Mutational analysis of a nanobody designed against Cas2

The target is the CRISPR-associated endoribonuclease Cas2 from Chloroflexota: MFVVISYDIADDRRRLKVAQTLLDFGGERVQRSVFECYITERNYERLQRGLRRHLDIEEDSVRFYVLCEHCRAQVNLWGVARPIERPGLRII

The starting binder is a nanobody of 123 residues: QVQLQESGGGLVQPGGSLRLSCAASGFTLSNGTMNWVRQAPGEGREWVSSILVGVDITYYADSVKGRFTIARDNVKNTLYLLMDSLKSDDTAVYYCARGLFTITAKLEYFQSWGQGTQVTVSS

The site comprises a target helix bearing Y44, E45, Q48, R49 and R52, a loop containing I57 and the acidic E58, E59 and D60, and a strand running from S61 to V66. The binder's CDR2 lies against the helix, while CDR3 follows the loop and strand. Numbering is sequential along each chain and follows no antibody scheme. All structures and outcomes here come from computational prediction, not from an assay. Each variant is made from, and compared with, the best design so far, called the baseline.

The first mutation, T102→V, replaces a CDR3 threonine that hydrogen bonds to target R63. The predicted verdict is an improved binder, which becomes the baseline. Valine packs against R63 instead. The two side chains are similar in shape, so nonpolar contact with the arginine's long stem may suit this position better than a hydrogen bond that competes with water.

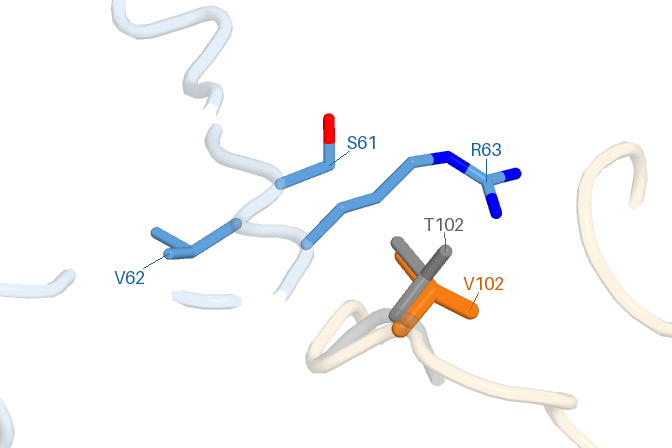
T102→V beside target S61, V62 and R63, with the old side chain gray, the new one orange and the target residues blue. In every panel, a dashed line is a polar contact in that particular model; a bond that most other predictions lack is treated as absent in the text.

In G54→L + F101→N + Q111→D, only F101 starts with steady contacts, pairing its backbone with target F64 and resting on Y65. The combination is expected to strengthen the complex, and all three mutations enter the baseline. L54 now covers target Y44, E45 and Q48, N101 keeps the backbone pairing, and D111 makes no lasting contact. Elsewhere, binder Y109 meets target S61, and binder T58 loses its backbone bond to target R52. The added helix packing is a plausible source of the gain, although no mutation is tested separately here.

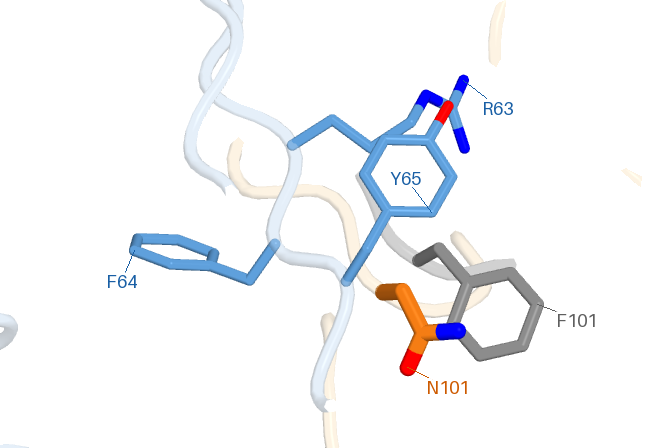
F101→N with target R63, F64 and Y65.

S30→R alters a CDR1 serine that has no regular partner on the target. Should it be adopted, the target is predicted to be held about equally tightly, so the baseline keeps serine. Arginine finds no partner either, which probably explains the indifference.

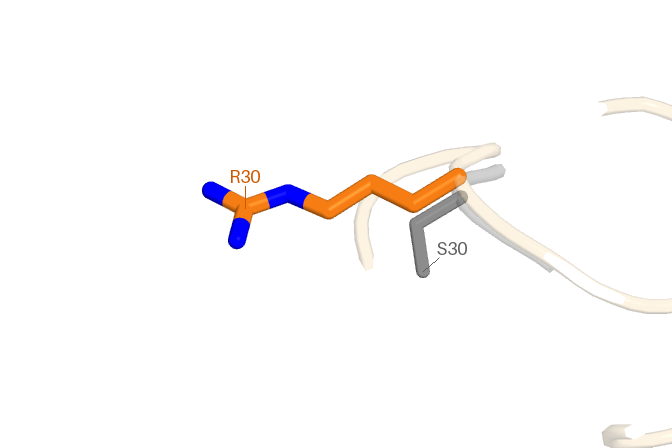
S30→R, with no target residue near enough to be drawn.

V55→A trims a CDR2 valine lying against target E45 and R49. This pushes predicted binding sharply downward. The variant cannot be placed reliably on the target, but the likely cost is the loss of methyl groups that fit against the hydrocarbon parts of these charged residues.

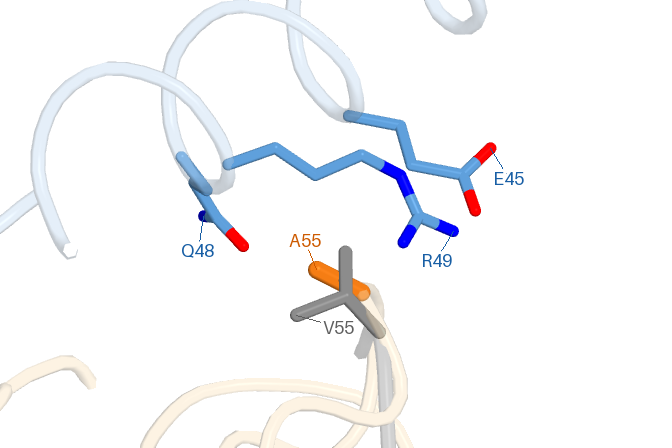
V55→A with target E45, Q48 and R49.

T104→E changes a CDR3 threonine that hydrogen bonds to the backbone of target I57 and D60 and leans on S61. The computed result is a severely impaired binder with no dependable bound structure. Glutamate cannot donate a hydrogen bond as the hydroxyl does, and it would probably bring negative charge close to the acidic loop.

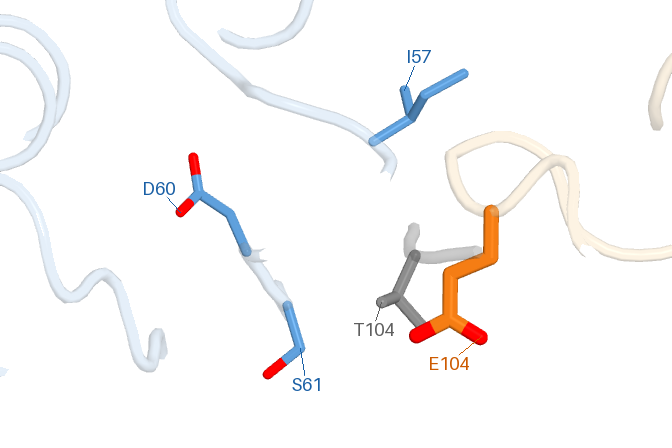
T104→E with target I57, D60 and S61.

Y109→A removes the CDR3 ring that rests on target S61. It is expected to weaken the complex greatly, and the binder's placement becomes uncertain. So modest a contact hardly explains the loss, and the ring may also support the shape of CDR3.

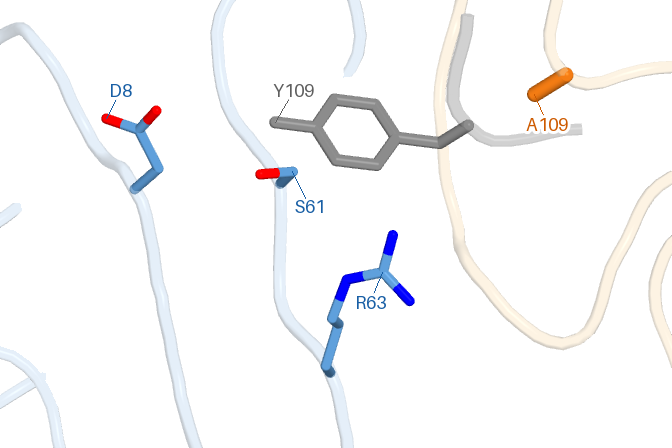
Y109→A with target D8, S61 and R63.

I57→L + Y59→K + A105→L spans CDR2 and CDR3. Binder I57 lies against target R49 and R52, Y59 touches the target's own I57, and A105 pairs with that residue's backbone while contacting it and E58. With these mutations, the target would be held far more weakly, according to the prediction. No credible complex emerges, and the cause cannot be assigned, though crowding at position 105 and a lysine near target R52 are both candidates.

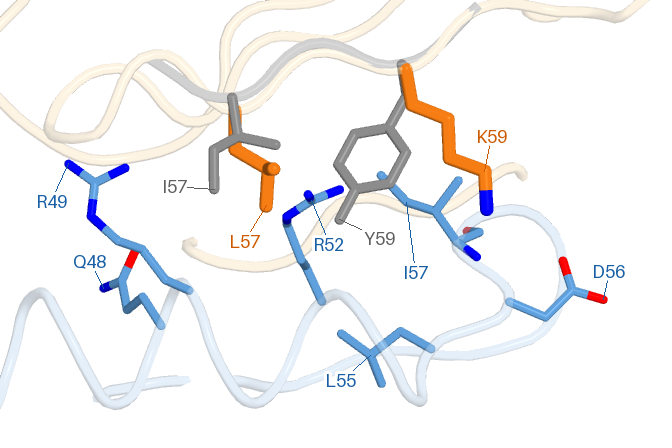
I57→L + Y59→K, laid onto the baseline pose, with target Q48, R49, R52, L55, D56 and I57.

V55→A + N101→F + V102→E alters the valine on target E45 and R49, the asparagine paired with target F64, and the valine on target R63. Together they drive modelled binding steeply down. E102 nevertheless forms a salt bridge with R63 and a hydrogen bond to target S61, and F101 keeps the backbone pairing. At the helix, A55 only grazes the surface and L54 loses target Q48, while binder L52 reaches Q48 and binder T58 and Y59 reach target R52. Since V55→A is so damaging alone, it could account for the result, and the salt bridge cannot be judged separately.

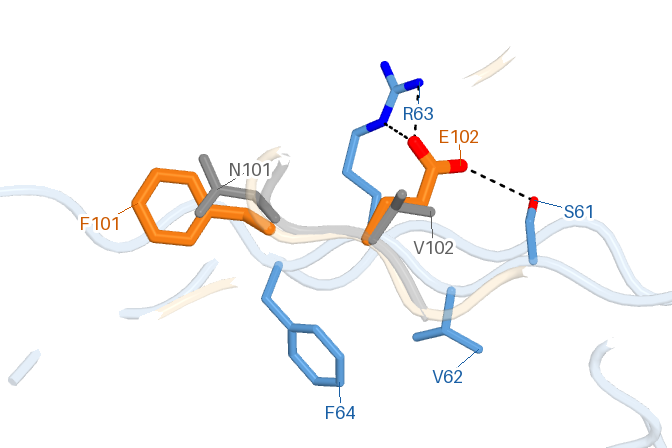
V102→E + N101→F with target S61, V62, R63 and F64.

L54→E puts an acid in place of the leucine covering target Y44, E45 and Q48. The prediction is a much poorer binder. Glutamate hydrogen bonds to Q48, but the leucine's packing disappears, as does the contact of binder V102 with target R63, although binder Y59 gains target R52. This patch appears to prefer nonpolar cover, and E45 may repel the new charge.

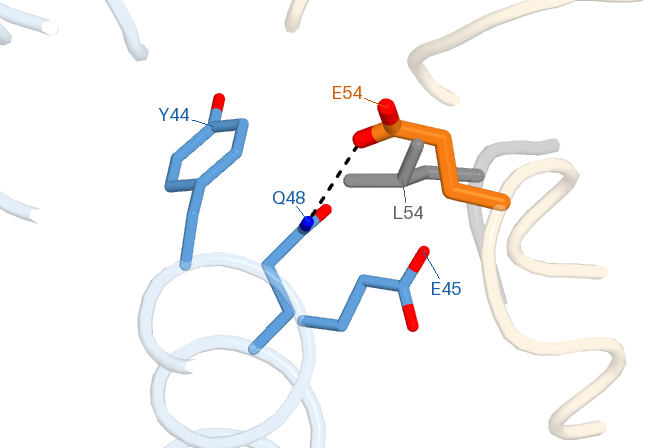
L54→E with target Y44, E45 and Q48.

N31→G + L54→F + L100→S changes the same leucine, a CDR1 asparagine hydrogen bonded to target Y44, and a CDR3 leucine that brushes target R63. A far weaker complex is expected, and its geometry is unresolved. The missing amide, the bulkier ring or looser loops could each contribute.

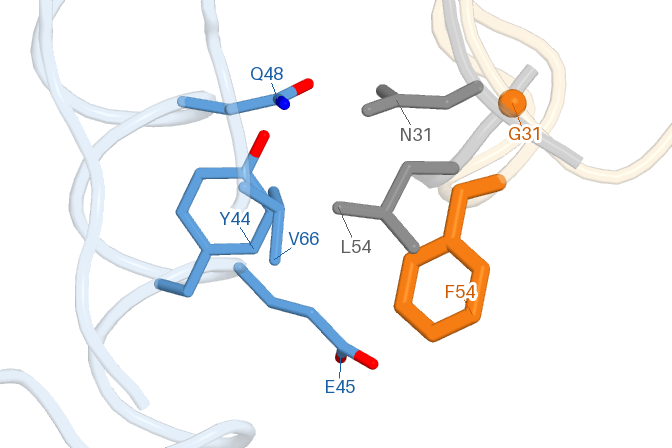
L54→F + N31→G, laid onto the baseline pose, with target Y44, E45, Q48 and V66.

I57→W enlarges the binder isoleucine that contacts target R49 and R52. Were it adopted, the predicted hold on the target would be much weaker. Tryptophan retains R52 but loses R49, suggesting that a broad, flat ring fits the two arginines less well than a compact, branched chain.

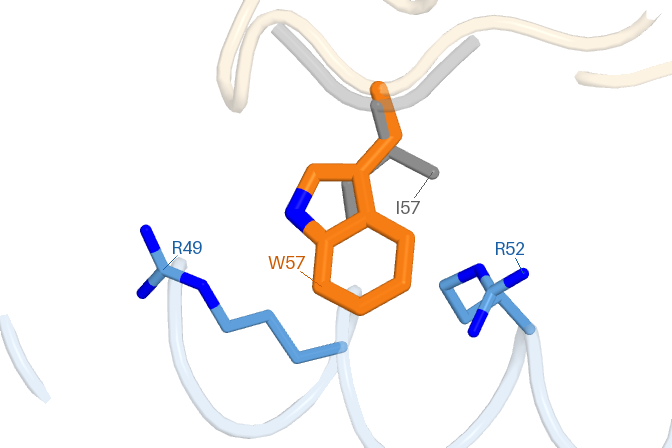
I57→W with target R49 and R52.

Y59→D exchanges the CDR2 tyrosine resting on target I57 for a short acid. Computed binding falls a long way, with no settled arrangement of the chains. Aspartate presumably covers the isoleucine poorly, and its charge may be unwelcome near the acidic loop.

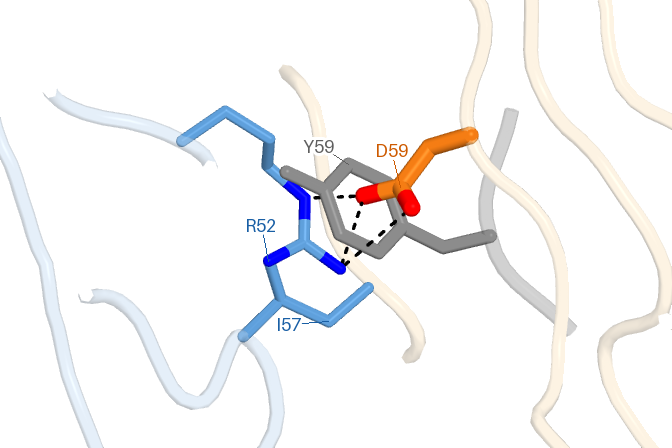
Y59→D with target R52 and I57.

I57→L + G99→S + K106→R alters the isoleucine on target R49 and R52, a glycine without steady target contact, and the lysine lying against target E59. The modelled verdict is a badly impaired binder, whose contacts cannot be read with confidence. Both variants containing I57→L fare poorly, which casts suspicion on the changed branching, but neither isolates it.

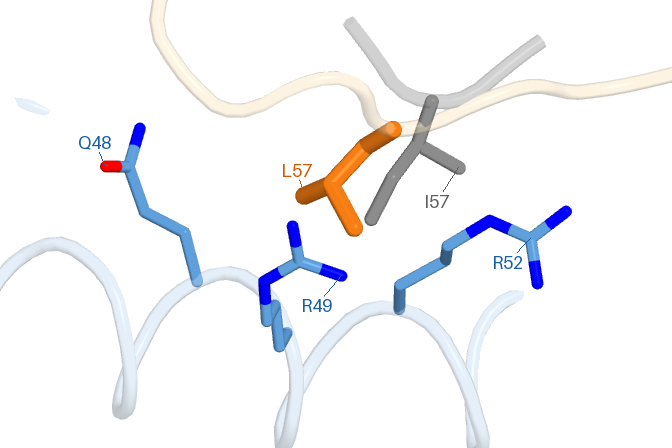
I57→L with target Q48, R49 and R52.

Y59→F removes only the hydroxyl from the tyrosine on target I57. This is expected to weaken the complex severely. The ring still touches I57 and adds target R52, while binder Y109 gains target R63. These contacts do not explain the loss.

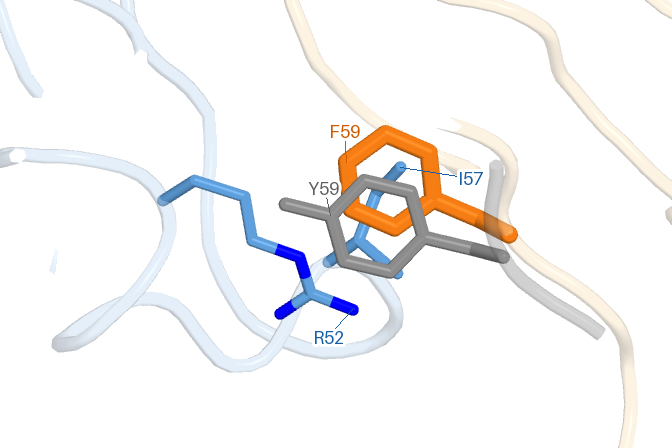
Y59→F with target R52 and I57.

V55→Q substitutes a longer, polar side chain for the valine against target E45 and R49. With glutamine here, the target is predicted to be held far more loosely, and no trustworthy pose results. Taken with V55→A, this suggests that the position needs both valine's size and its nonpolar surface.

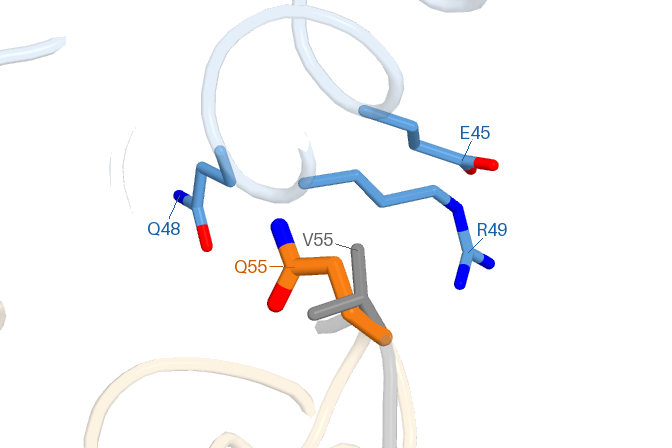
V55→Q, laid onto the baseline pose, with target E45, Q48 and R49.

T104→V puts a methyl group in place of the hydroxyl that bonds to the backbone of target I57 and D60. Predicted binding drops steeply, leaving the binder without a well-defined position. Because valine preserves threonine's shape, this result and T104→E together point to the hydroxyl as the important feature.

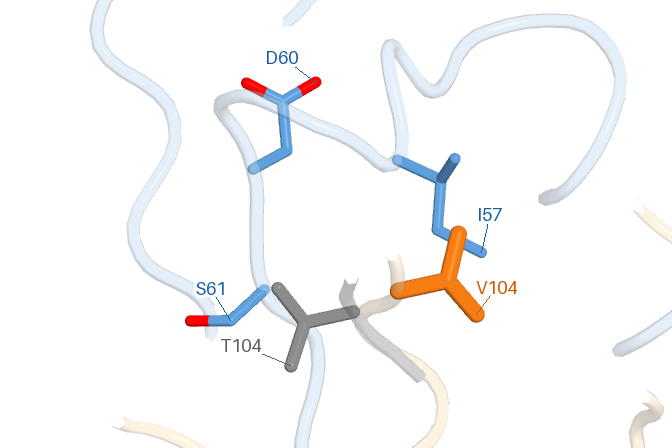
T104→V, laid onto the baseline pose, with target I57, D60 and S61.

Y59→V offers target I57 a small aliphatic group instead of the tyrosine ring. The calculation returns a greatly impaired binder that cannot be positioned with confidence. Valine may lack the reach, but since phenylalanine and aspartate also fail, the position seems to need the whole tyrosine.

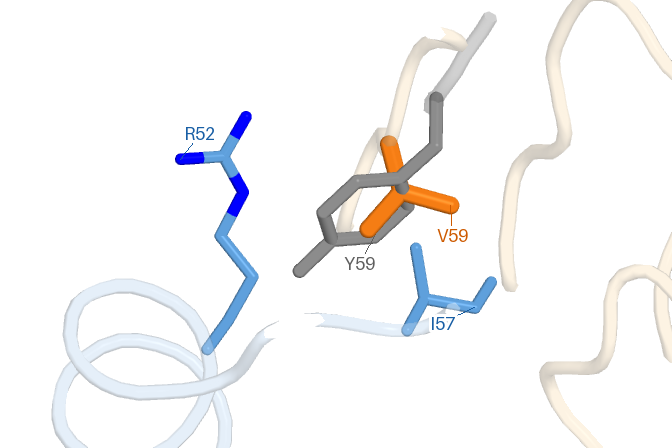
Y59→V with target R52 and I57.

L52→I moves the branch point of a CDR2 leucine that makes no steady contact with the target. It is expected to strengthen the complex and is carried forward. I52 only skims target Q48, but binder N31 gains a hydrogen bond to the backbone of target F64. The benefit may therefore be indirect, arising from a small adjustment of the neighbouring loops.

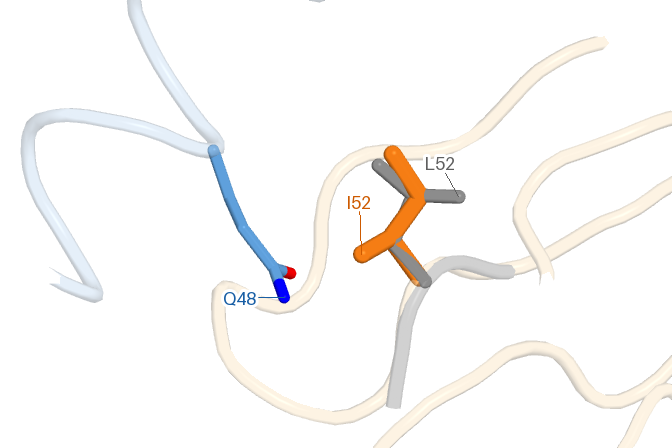
L52→I with target Q48.

The best design overall carries L52→I + G54→L + F101→N + V102 in place of T102 + Q111→D. Its interface is modelled with confidence, and it is predicted to bind far better than the starting nanobody.

Its sequence is: QVQLQESGGGLVQPGGSLRLSCAASGFTLSNGTMNWVRQAPGEGREWVSSIIVLVDITYYADSVKGRFTIARDNVKNTLYLLMDSLKSDDTAVYYCARGLNVITAKLEYFDSWGQGTQVTVSS

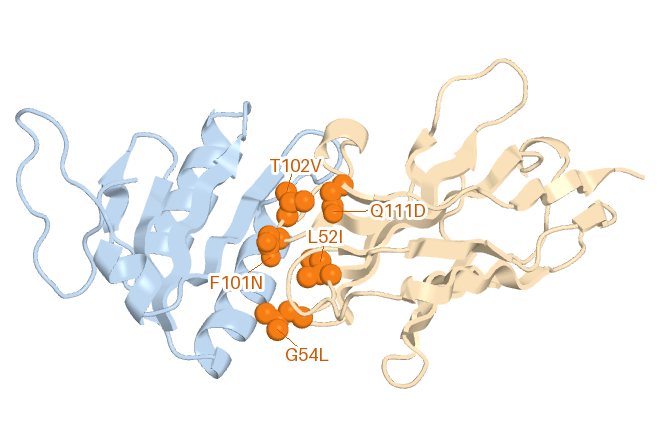
The final complex, with the target pale blue, the binder pale orange and the side chains that differ from the start shown as orange spheres.

The predictions favor a binder that combines backbone pairing along the target's strand and loop with closely fitted packing on its helix. In CDR3, N101, I103 and A105 pair with the backbones of target F64, V62 and I57, respectively. Position 104 needs threonine, apparently for its bonds to the loop backbone, whereas position 102 does better with valine against target R63. The same exchange of hydroxyl for methyl thus has opposite effects two residues apart. Binder N31 adds hydrogen bonds to both helix and strand, while W47 and K106 rest on the target loop, though none of these is mutated alone.

On the helix, the favored binder side chains are aliphatic despite the target's charged surface: L54, V55 and I57, with I52 at the margin. Tyrosine is best retained at binder positions 59 and 109. The changes to avoid are an acid at 54, 59 or 104, a smaller or more polar residue at 55, a large ring at 57, and removal of the hydroxyl at 59 or 104. In these predictions, a new hydrogen bond or salt bridge does not make up for lost packing on the helix.